# Designing a Nanobody Against a DUF448 Protein

The target was a DUF448 domain-containing protein from a Clostridiales bacterium.

Target sequence: MTGKKVPMRTCIACRACKEKKDLLRIVKTNEGIVPDASGKLSGRGAYVCYDSVCVAKMKKTKALNRAFSCDVPESVYDGIEEAIKSENKS

Starting nanobody, numbered sequentially: QVQLQESGGGLVQSGGSLRLSCAASRNITRFNIMGWYRQAPGNQRELVASILYFGDTNYVDSVKGRFTISRDIAENTVYLQMNSLNPEDTAVYYCKGLDVTRRSADEYWGKGTQVTVSS

Co-folded model of the target and the binder:
Amino acid sequence: MTGKKVPMRTCIACRACKEKKDLLRIVKTNEGIVPDASGKLSGRGAYVCYDSVCVAKMKKTKALNRAFSCDVPESVYDGIEEAIKSENKS
Amino acid sequence: QVQLQESGGGLVQSGGSLRLSCAASRNITRFNIMGWYRQAPGNQRELVASILYFGDTNYVDSVKGRFTISRDIAENTVYLQMNSLNPEDTAVYYCKGLDVTRRSADEYWGKGTQVTVSS
Repeated sequence: MTGKKVPMRTCIACRACKEKKDLLRIVKTNEGIVPDASGKLSGRGAYVCYDSVCVAKMKKTKALNRAFSCDVPESVYDGIEEAIKSENKS
Repeated sequence: QVQLQESGGGLVQSGGSLRLSCAASRNITRFNIMGWYRQAPGNQRELVASILYFGDTNYVDSVKGRFTISRDIAENTVYLQMNSLNPEDTAVYYCKGLDVTRRSADEYWGKGTQVTVSS
């Protein structure tokens, strides 16, 4: 154990606490909702595991709608599912 | 190094249409936000339309119902269809890509294409 500060975040679906780099960040910007792997885009962020079970739960419960306090289009949830499929394929 | 190249500008009469194209030198799926901005003489550059990673689009109120942003991922190109043009749409139009899928948030701009709408 190194004792160094490692940024940790909680998956919006399963509530697991993981290193930030191991979670997909979804951010609500002034222009809308996008993924942000850089961590530098300004806006409210939500995190989800790279796991189809977590993404399915997030979609079913509309977790991003609550996290962002807005109606999140189905295209955003579908796009996250596609992004997770692409990442897991590697 | 990503390069963006606009085309499709020109002179058109009021009520006419133009389609602008923005060709990218790299796969456009890397951009979390792509958009069109315009700058008329003496004015600040303003957002016209944007298309986000997940497909959502935004428009400034003055172009809603007249302009449509779209993209063709296979051709690495973003389009702006401009209908019912009026002289107030006269400006240099710039393509912008914002790549926040990397460690650094990289902003890319084209050189611009002139659109002139005559009355």

All structures and binding outcomes were predicted computationally, and none was measured.

## CDR2 and its partners

The first variant combined the binder mutations Leu52His and Val100Leu. In CDR2, Leu52 had rested on target Glu31, Gly32 and Val34; in CDR3, Val100 had contacted target Asp36 and Leu41 and made backbone hydrogen bonds with Ala37 and Ser38. The substitutions greatly reduced predicted affinity. No reliable complex emerged to show which was responsible, and the starting nanobody remained the working design.

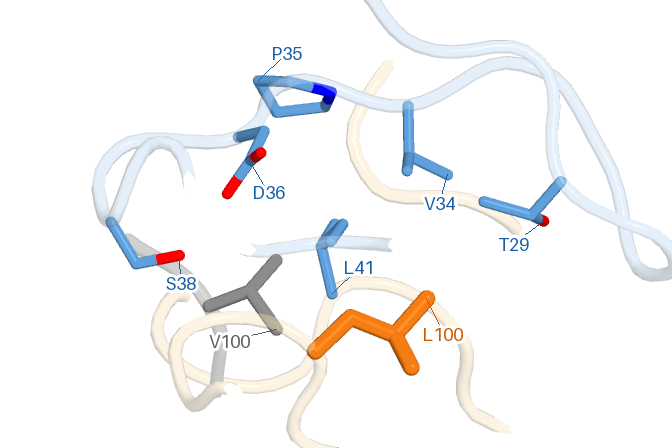
Val100Leu near target Val34, Asp36 and Leu41, with the old side chain gray, the new one orange and target residues blue. Here and below, any dashes link polar atoms that lie close in one sampled model; the text counts only contacts that most of the models share.

Tyr53Phe removed the hydroxyl from a binder ring that lay against target Pro35. In the model, this rendered the binder less sticky toward the target, and it was set aside. The variant's placement was uncertain, leaving the loss unexplained.

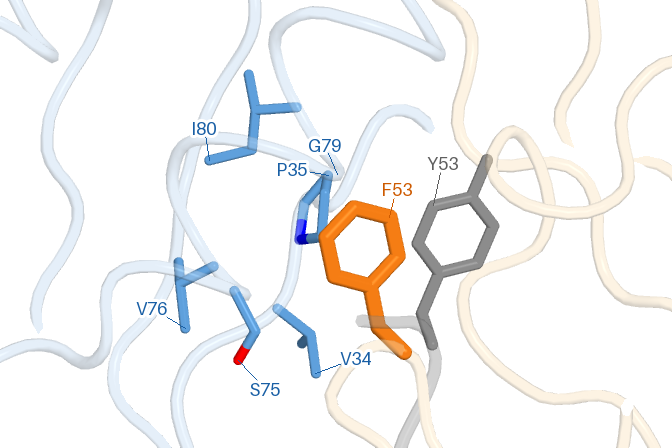
Tyr53Phe near target Val34, Pro35 and Gly79.

Leu52Gln and Phe54Tyr made two CDR2 side chains more polar. Leu52 had touched target Glu31, Gly32 and Val34, while Phe54 had covered target Ile33, Val34, Pro35, Val76, Gly79 and Ile80. The modelled binder appeared no better or worse at binding, so the working design stood. Gln52 only grazed the target, and Tyr54 lay against target Gly79 and Glu82. Contacts with target Pro35 disappeared, perhaps offset by new ones, including a hydrogen bond from framework Tyr37 to target Glu31.

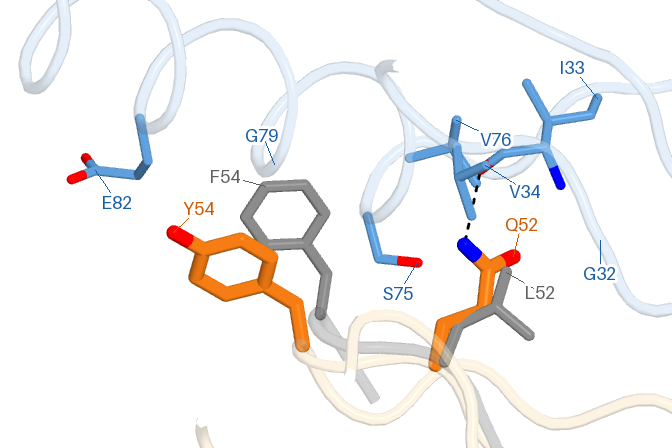
Leu52Gln and Phe54Tyr near target Val34, Gly79 and Glu82, with the old binder overlaid on the new pose.

Ser50Asn and Phe54Pro replaced a binder serine that brushed target Glu31 and the ring covering the hydrophobic patch around target Val34. This variant was expected to bind less tightly than the working design and was dropped. It could not be placed reliably; proline may have distorted CDR2, although neither mutation was tested alone.

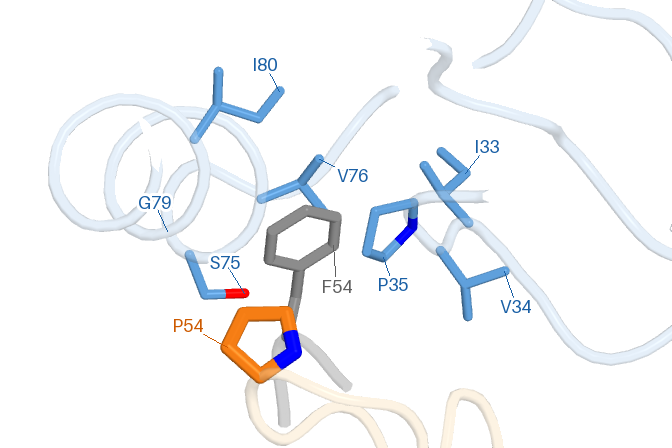
Phe54Pro overlaid on the earlier pose, near target Val34, Pro35 and Val76.

Phe54Asn exchanged the same ring, with its contacts to that patch, for a small amide. The variant was predicted to engage the target more strongly and became the working design. Asn54 hydrogen-bonded to the backbone of target Ser75. Binder Ile33 gained contact with target Val34, and framework Tyr37 and Leu47 reached target Glu31, although binder Asn32 and Leu52 lost some packing. The smaller residue may have let the nanobody settle more favorably.

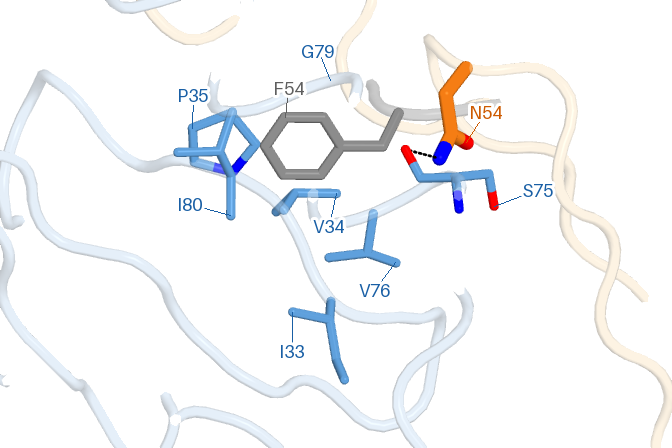
Phe54Asn near target Pro35, Ser75 and Val76.

Asp56Arg and Leu98Tyr came next. Binder Asp56 had hydrogen-bonded to target Ser75, and Leu98 had leaned on target Leu41. The pair was a large loss for predicted binding and was discarded. No dependable structure resulted, but a lost hydrogen bond or crowding by either larger side chain could have contributed.

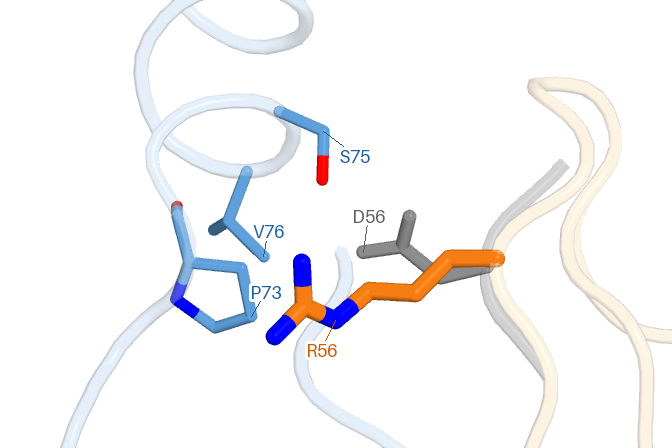
Asp56Arg overlaid on the earlier pose, near target Pro73, Ser75 and Val76.

## CDR1 and the target strand

Asn32Leu was paired with Tyr53Phe. Binder Asn32 had hydrogen-bonded to the backbone of target Pro35, and Tyr53 by now touched target Val34, Pro35 and Gly79. The substitutions greatly enhanced predicted affinity, and both were carried forward. Leu32 packed against target Val34 and Pro35, while Phe53 kept the tyrosine's partners. Nonpolar cover probably suited this strand. Tyr53Phe alone had been unfavorable earlier, but in a different background, so the credit could not be divided.

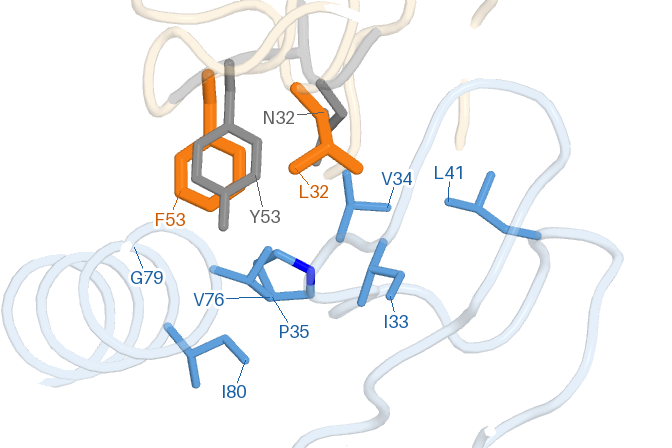
Asn32Leu and Tyr53Phe near target Val34, Pro35 and Gly79.

Ile33His and Leu52Tyr altered two binder residues that shared target Val34, the first also touching target Glu31 and the second Gly32. They rendered the modelled binder far less sticky and were not kept. No credible binding arrangement was found; the polar rings may have fitted poorly where aliphatic side chains had sat.

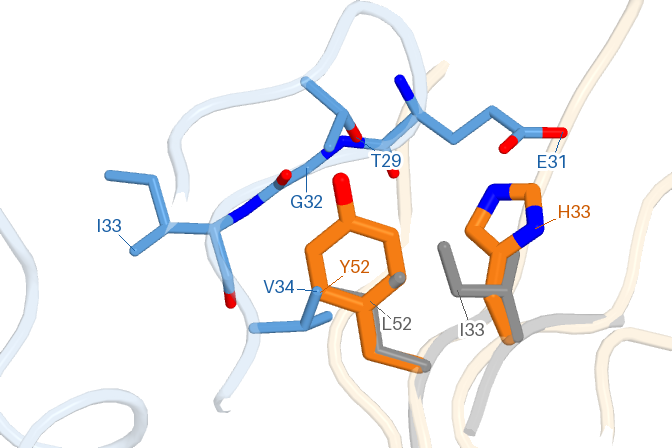
Ile33His and Leu52Tyr overlaid on the earlier pose, near target Glu31, Gly32 and Val34.

Leu32Ile moved the branch point of the binder side chain resting on target Val34 and Pro35. In the model, it appeared to leave binding about the same, and leucine stayed. Isoleucine reached the same two residues, suggesting that hydrophobic character mattered more here than exact shape.

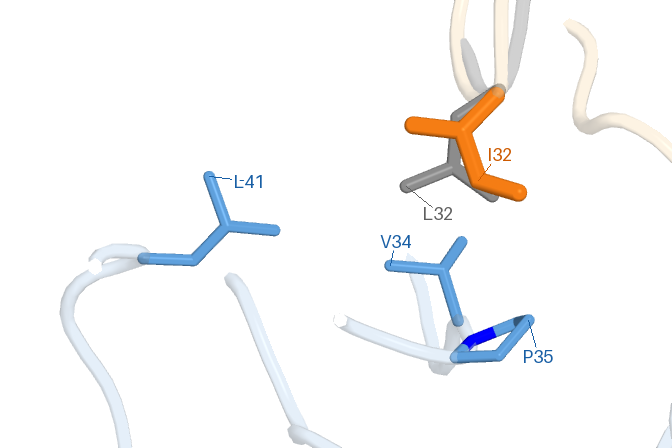
Leu32Ile near target Val34, Pro35 and Leu41.

## CDR3 and the wider interface

Ala105Phe enlarged a binder residue that had only skimmed target Ser38, Lys40 and Leu41. The variant was expected to bind far less tightly than the working design, so alanine was retained. Phe105 did pack against all three, and CDR2 gained contacts, but binder Tyr37 and Ser50 lost their hydrogen bonds to target Glu31, and binder Ile33 left target Val34. The ring probably shifted the nanobody, gaining local contact at a distant cost.

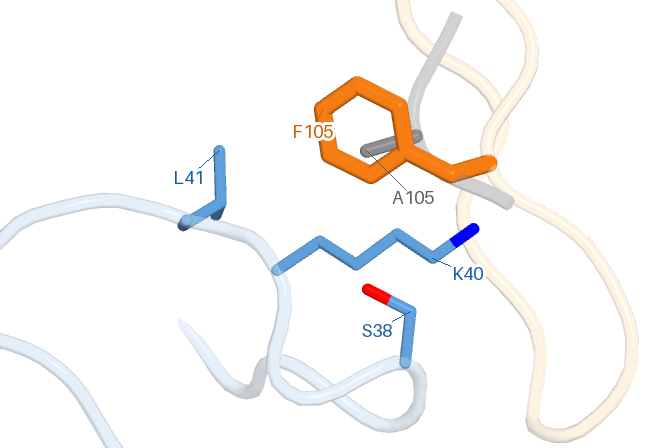
Ala105Phe near target Ser38, Lys40 and Leu41.

Ser50Gly and Ser104Gly removed two binder side chains. Ser50 had nestled against target Glu31 and hydrogen-bonded to its backbone, whereas Ser104 had lightly touched target Ser38 and Lys40. The variant was predicted to engage the target much less strongly and was dropped. Gly50 made no steady contact, Gly104 merely grazed target Ser38, and binder Arg103 lost its backbone hydrogen bond to target Lys40. Lost bonds and added flexibility may both have mattered.

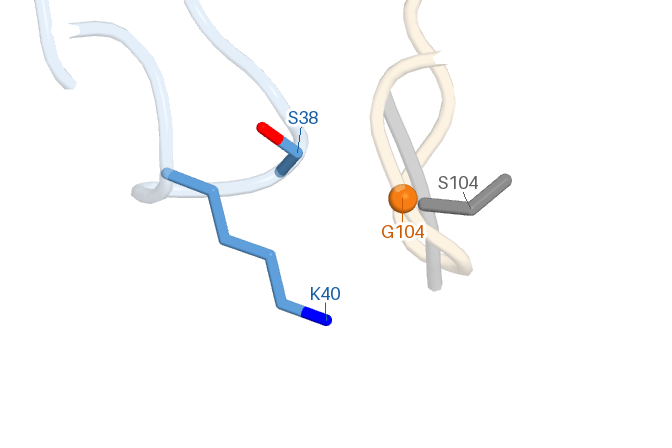
Ser104Gly near target Ser38 and Lys40.

Thr101His and Ala105Trp placed two rings in CDR3. Thr101 had shared a backbone hydrogen bond with target Ser38, and Ala105 had skirted target Ser38, Lys40 and Leu41. Together they were a large loss for computed binding, and neither was adopted. The complex was too uncertain to interpret, though bulk at position 105 was again a possible cause.

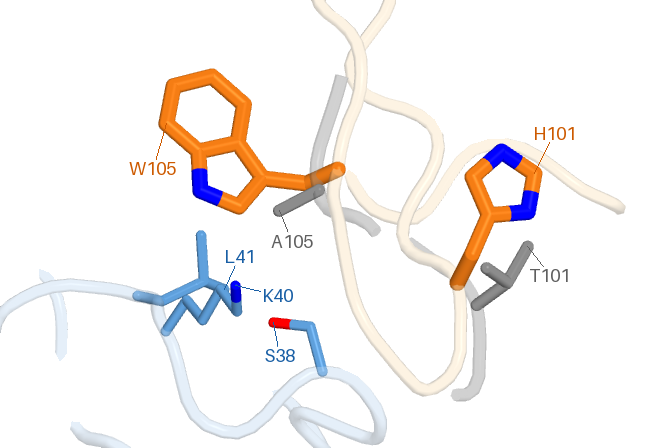
Thr101His and Ala105Trp near target Ser38, Lys40 and Leu41.

Ile33Tyr and Ser104Tyr replaced the binder isoleucine lying on target Glu31 and Val34 and the serine beside target Ser38 and Lys40. The substitutions sharply reduced predicted affinity and were discarded. No trustworthy pose emerged. A ring at binder position 33 may have been too large, but that change was never isolated.

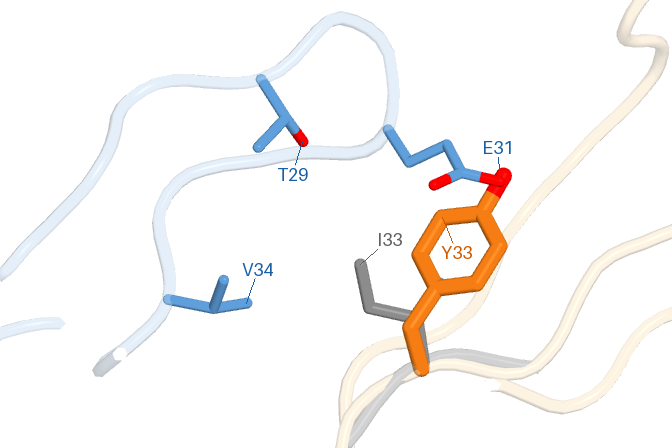
Ile33Tyr overlaid on the earlier pose, near target Thr29, Glu31 and Val34.

Asn54Arg and Arg102Asp redistributed the binder's charge. Asn54 had bonded to the backbone of target Ser75, while Arg102 had lain against target Tyr50 and formed a salt bridge with Glu87. The pair rendered the binder far less sticky in the prediction and was rejected. Arg54 reached target Asp78 and Gly79 and bridged to Glu82, but Asp102 scarcely met the target, and binder Phe53 and Val100 each lost some packing. The new salt bridge apparently could not compensate for these losses.

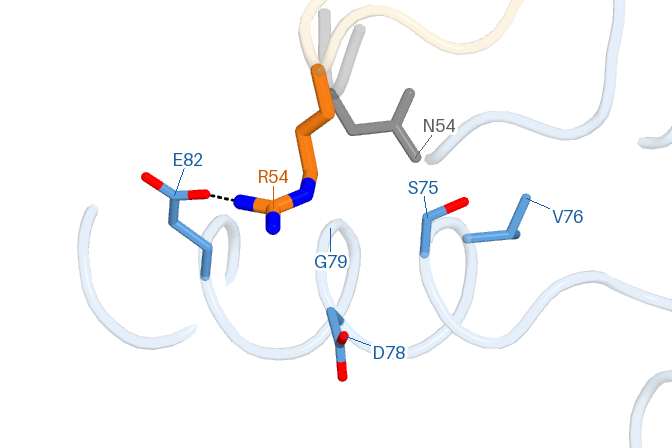
Asn54Arg near target Ser75, Asp78, Gly79 and Glu82.

Val100Thr swapped a methyl for a hydroxyl in a binder side chain touching target Asp36, Ser38 and Leu41. The modelled binder appeared worse at binding, so valine stayed. Of those partners, Thr100 kept only Leu41. Because the two side chains are similar in shape, the result suggested a preference for a nonpolar surface.

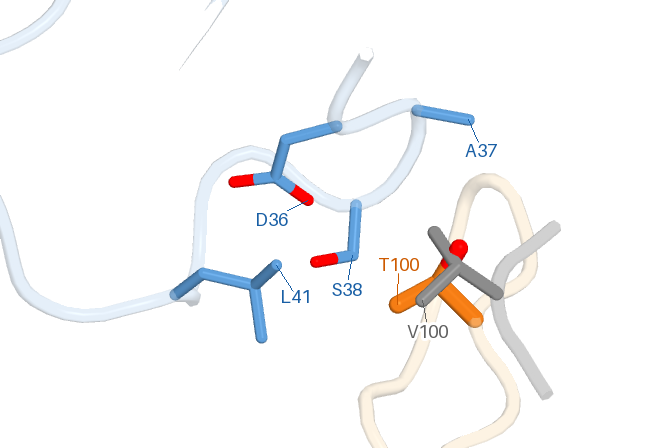
Val100Thr near target Asp36, Ser38 and Leu41.

## Contacts along the target helix

Phe53Trp and Leu98Thr enlarged the binder ring on target Val34, Pro35 and Gly79 and shortened the side chain on target Leu41. This variant was expected to bind more tightly and became the working design. Trp53 kept the same partners, while Thr98 barely reached target Leu41. The broader indole may have covered its patch better, but the two contributions were not separated.

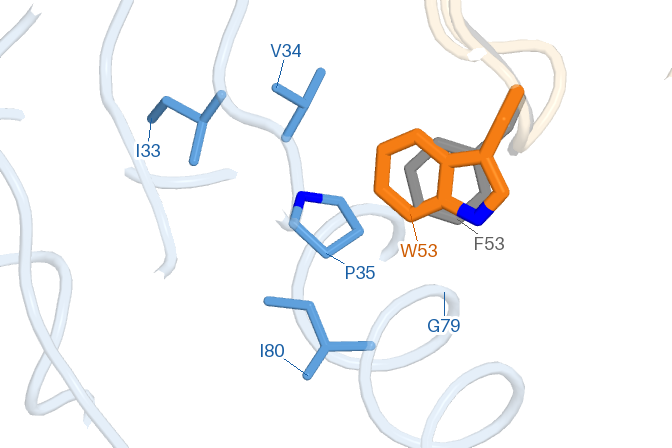
Phe53Trp near target Val34, Pro35 and Gly79.

Arg102Lys changed the binder residue that rested on target Tyr50 and paired with Glu87. The variant was predicted to engage the target about as strongly as the working design, which kept its arginine. Lys102 preserved the salt bridge without the packing on target Tyr50, suggesting that charge was the more important feature.

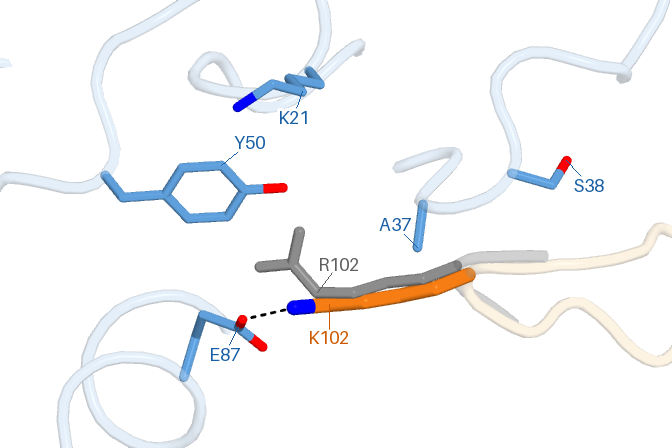
Arg102Lys near target Tyr50 and Glu87.

## The interface as a whole

The best design carried Asn32Leu, Tyr53Trp, Phe54Asn and Leu98Thr, and was predicted to bind far better than the starting nanobody, with a confidently modelled interface.

Final sequence: QVQLQESGGGLVQSGGSLRLSCAASRNITRFLIMGWYRQAPGNQRELVASILWNGDTNYVDSVKGRFTISRDIAENTVYLQMNSLNPEDTAVYYCKGTDVTRRSADEYWGKGTQVTVSS

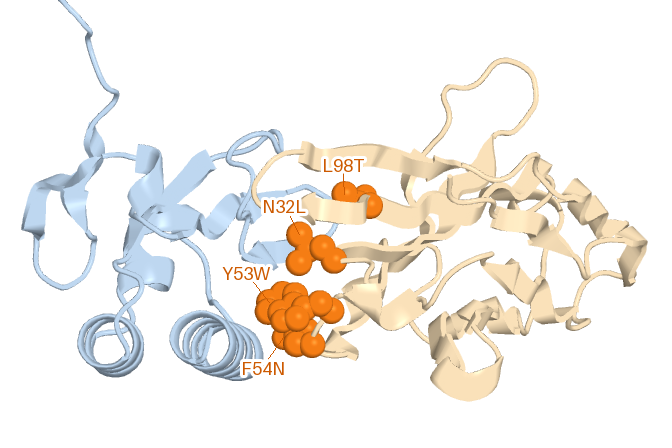
The final complex, with the target pale blue, the binder pale orange and side chains differing from the start as orange spheres.

The predictions favored hydrophobic cover over target Val34 and Pro35: leucine or isoleucine at binder position 32, aliphatic residues at 33 and 52, and an aromatic ring at 53. Polar contacts flanked this core. Binder Asn54 and Asp56 hydrogen-bonded to target Ser75, while binder Tyr37, Ser50, Asn58 and Lys96 held target Glu31 through hydrogen bonds and a salt bridge. In CDR3, the favored arrangement placed nonpolar Val100 against target Leu41, backbone bonds along target Ser38 and Lys40, and a positive residue at 102 opposite target Glu87.

The predictions argued against a bulky ring at binder position 105 and a hydroxyl at 100. Less certainly, since the mutations came in pairs, they also disfavored rings at 33 and 52, glycines at 50 and 104, proline at 54 and a negative charge at 102.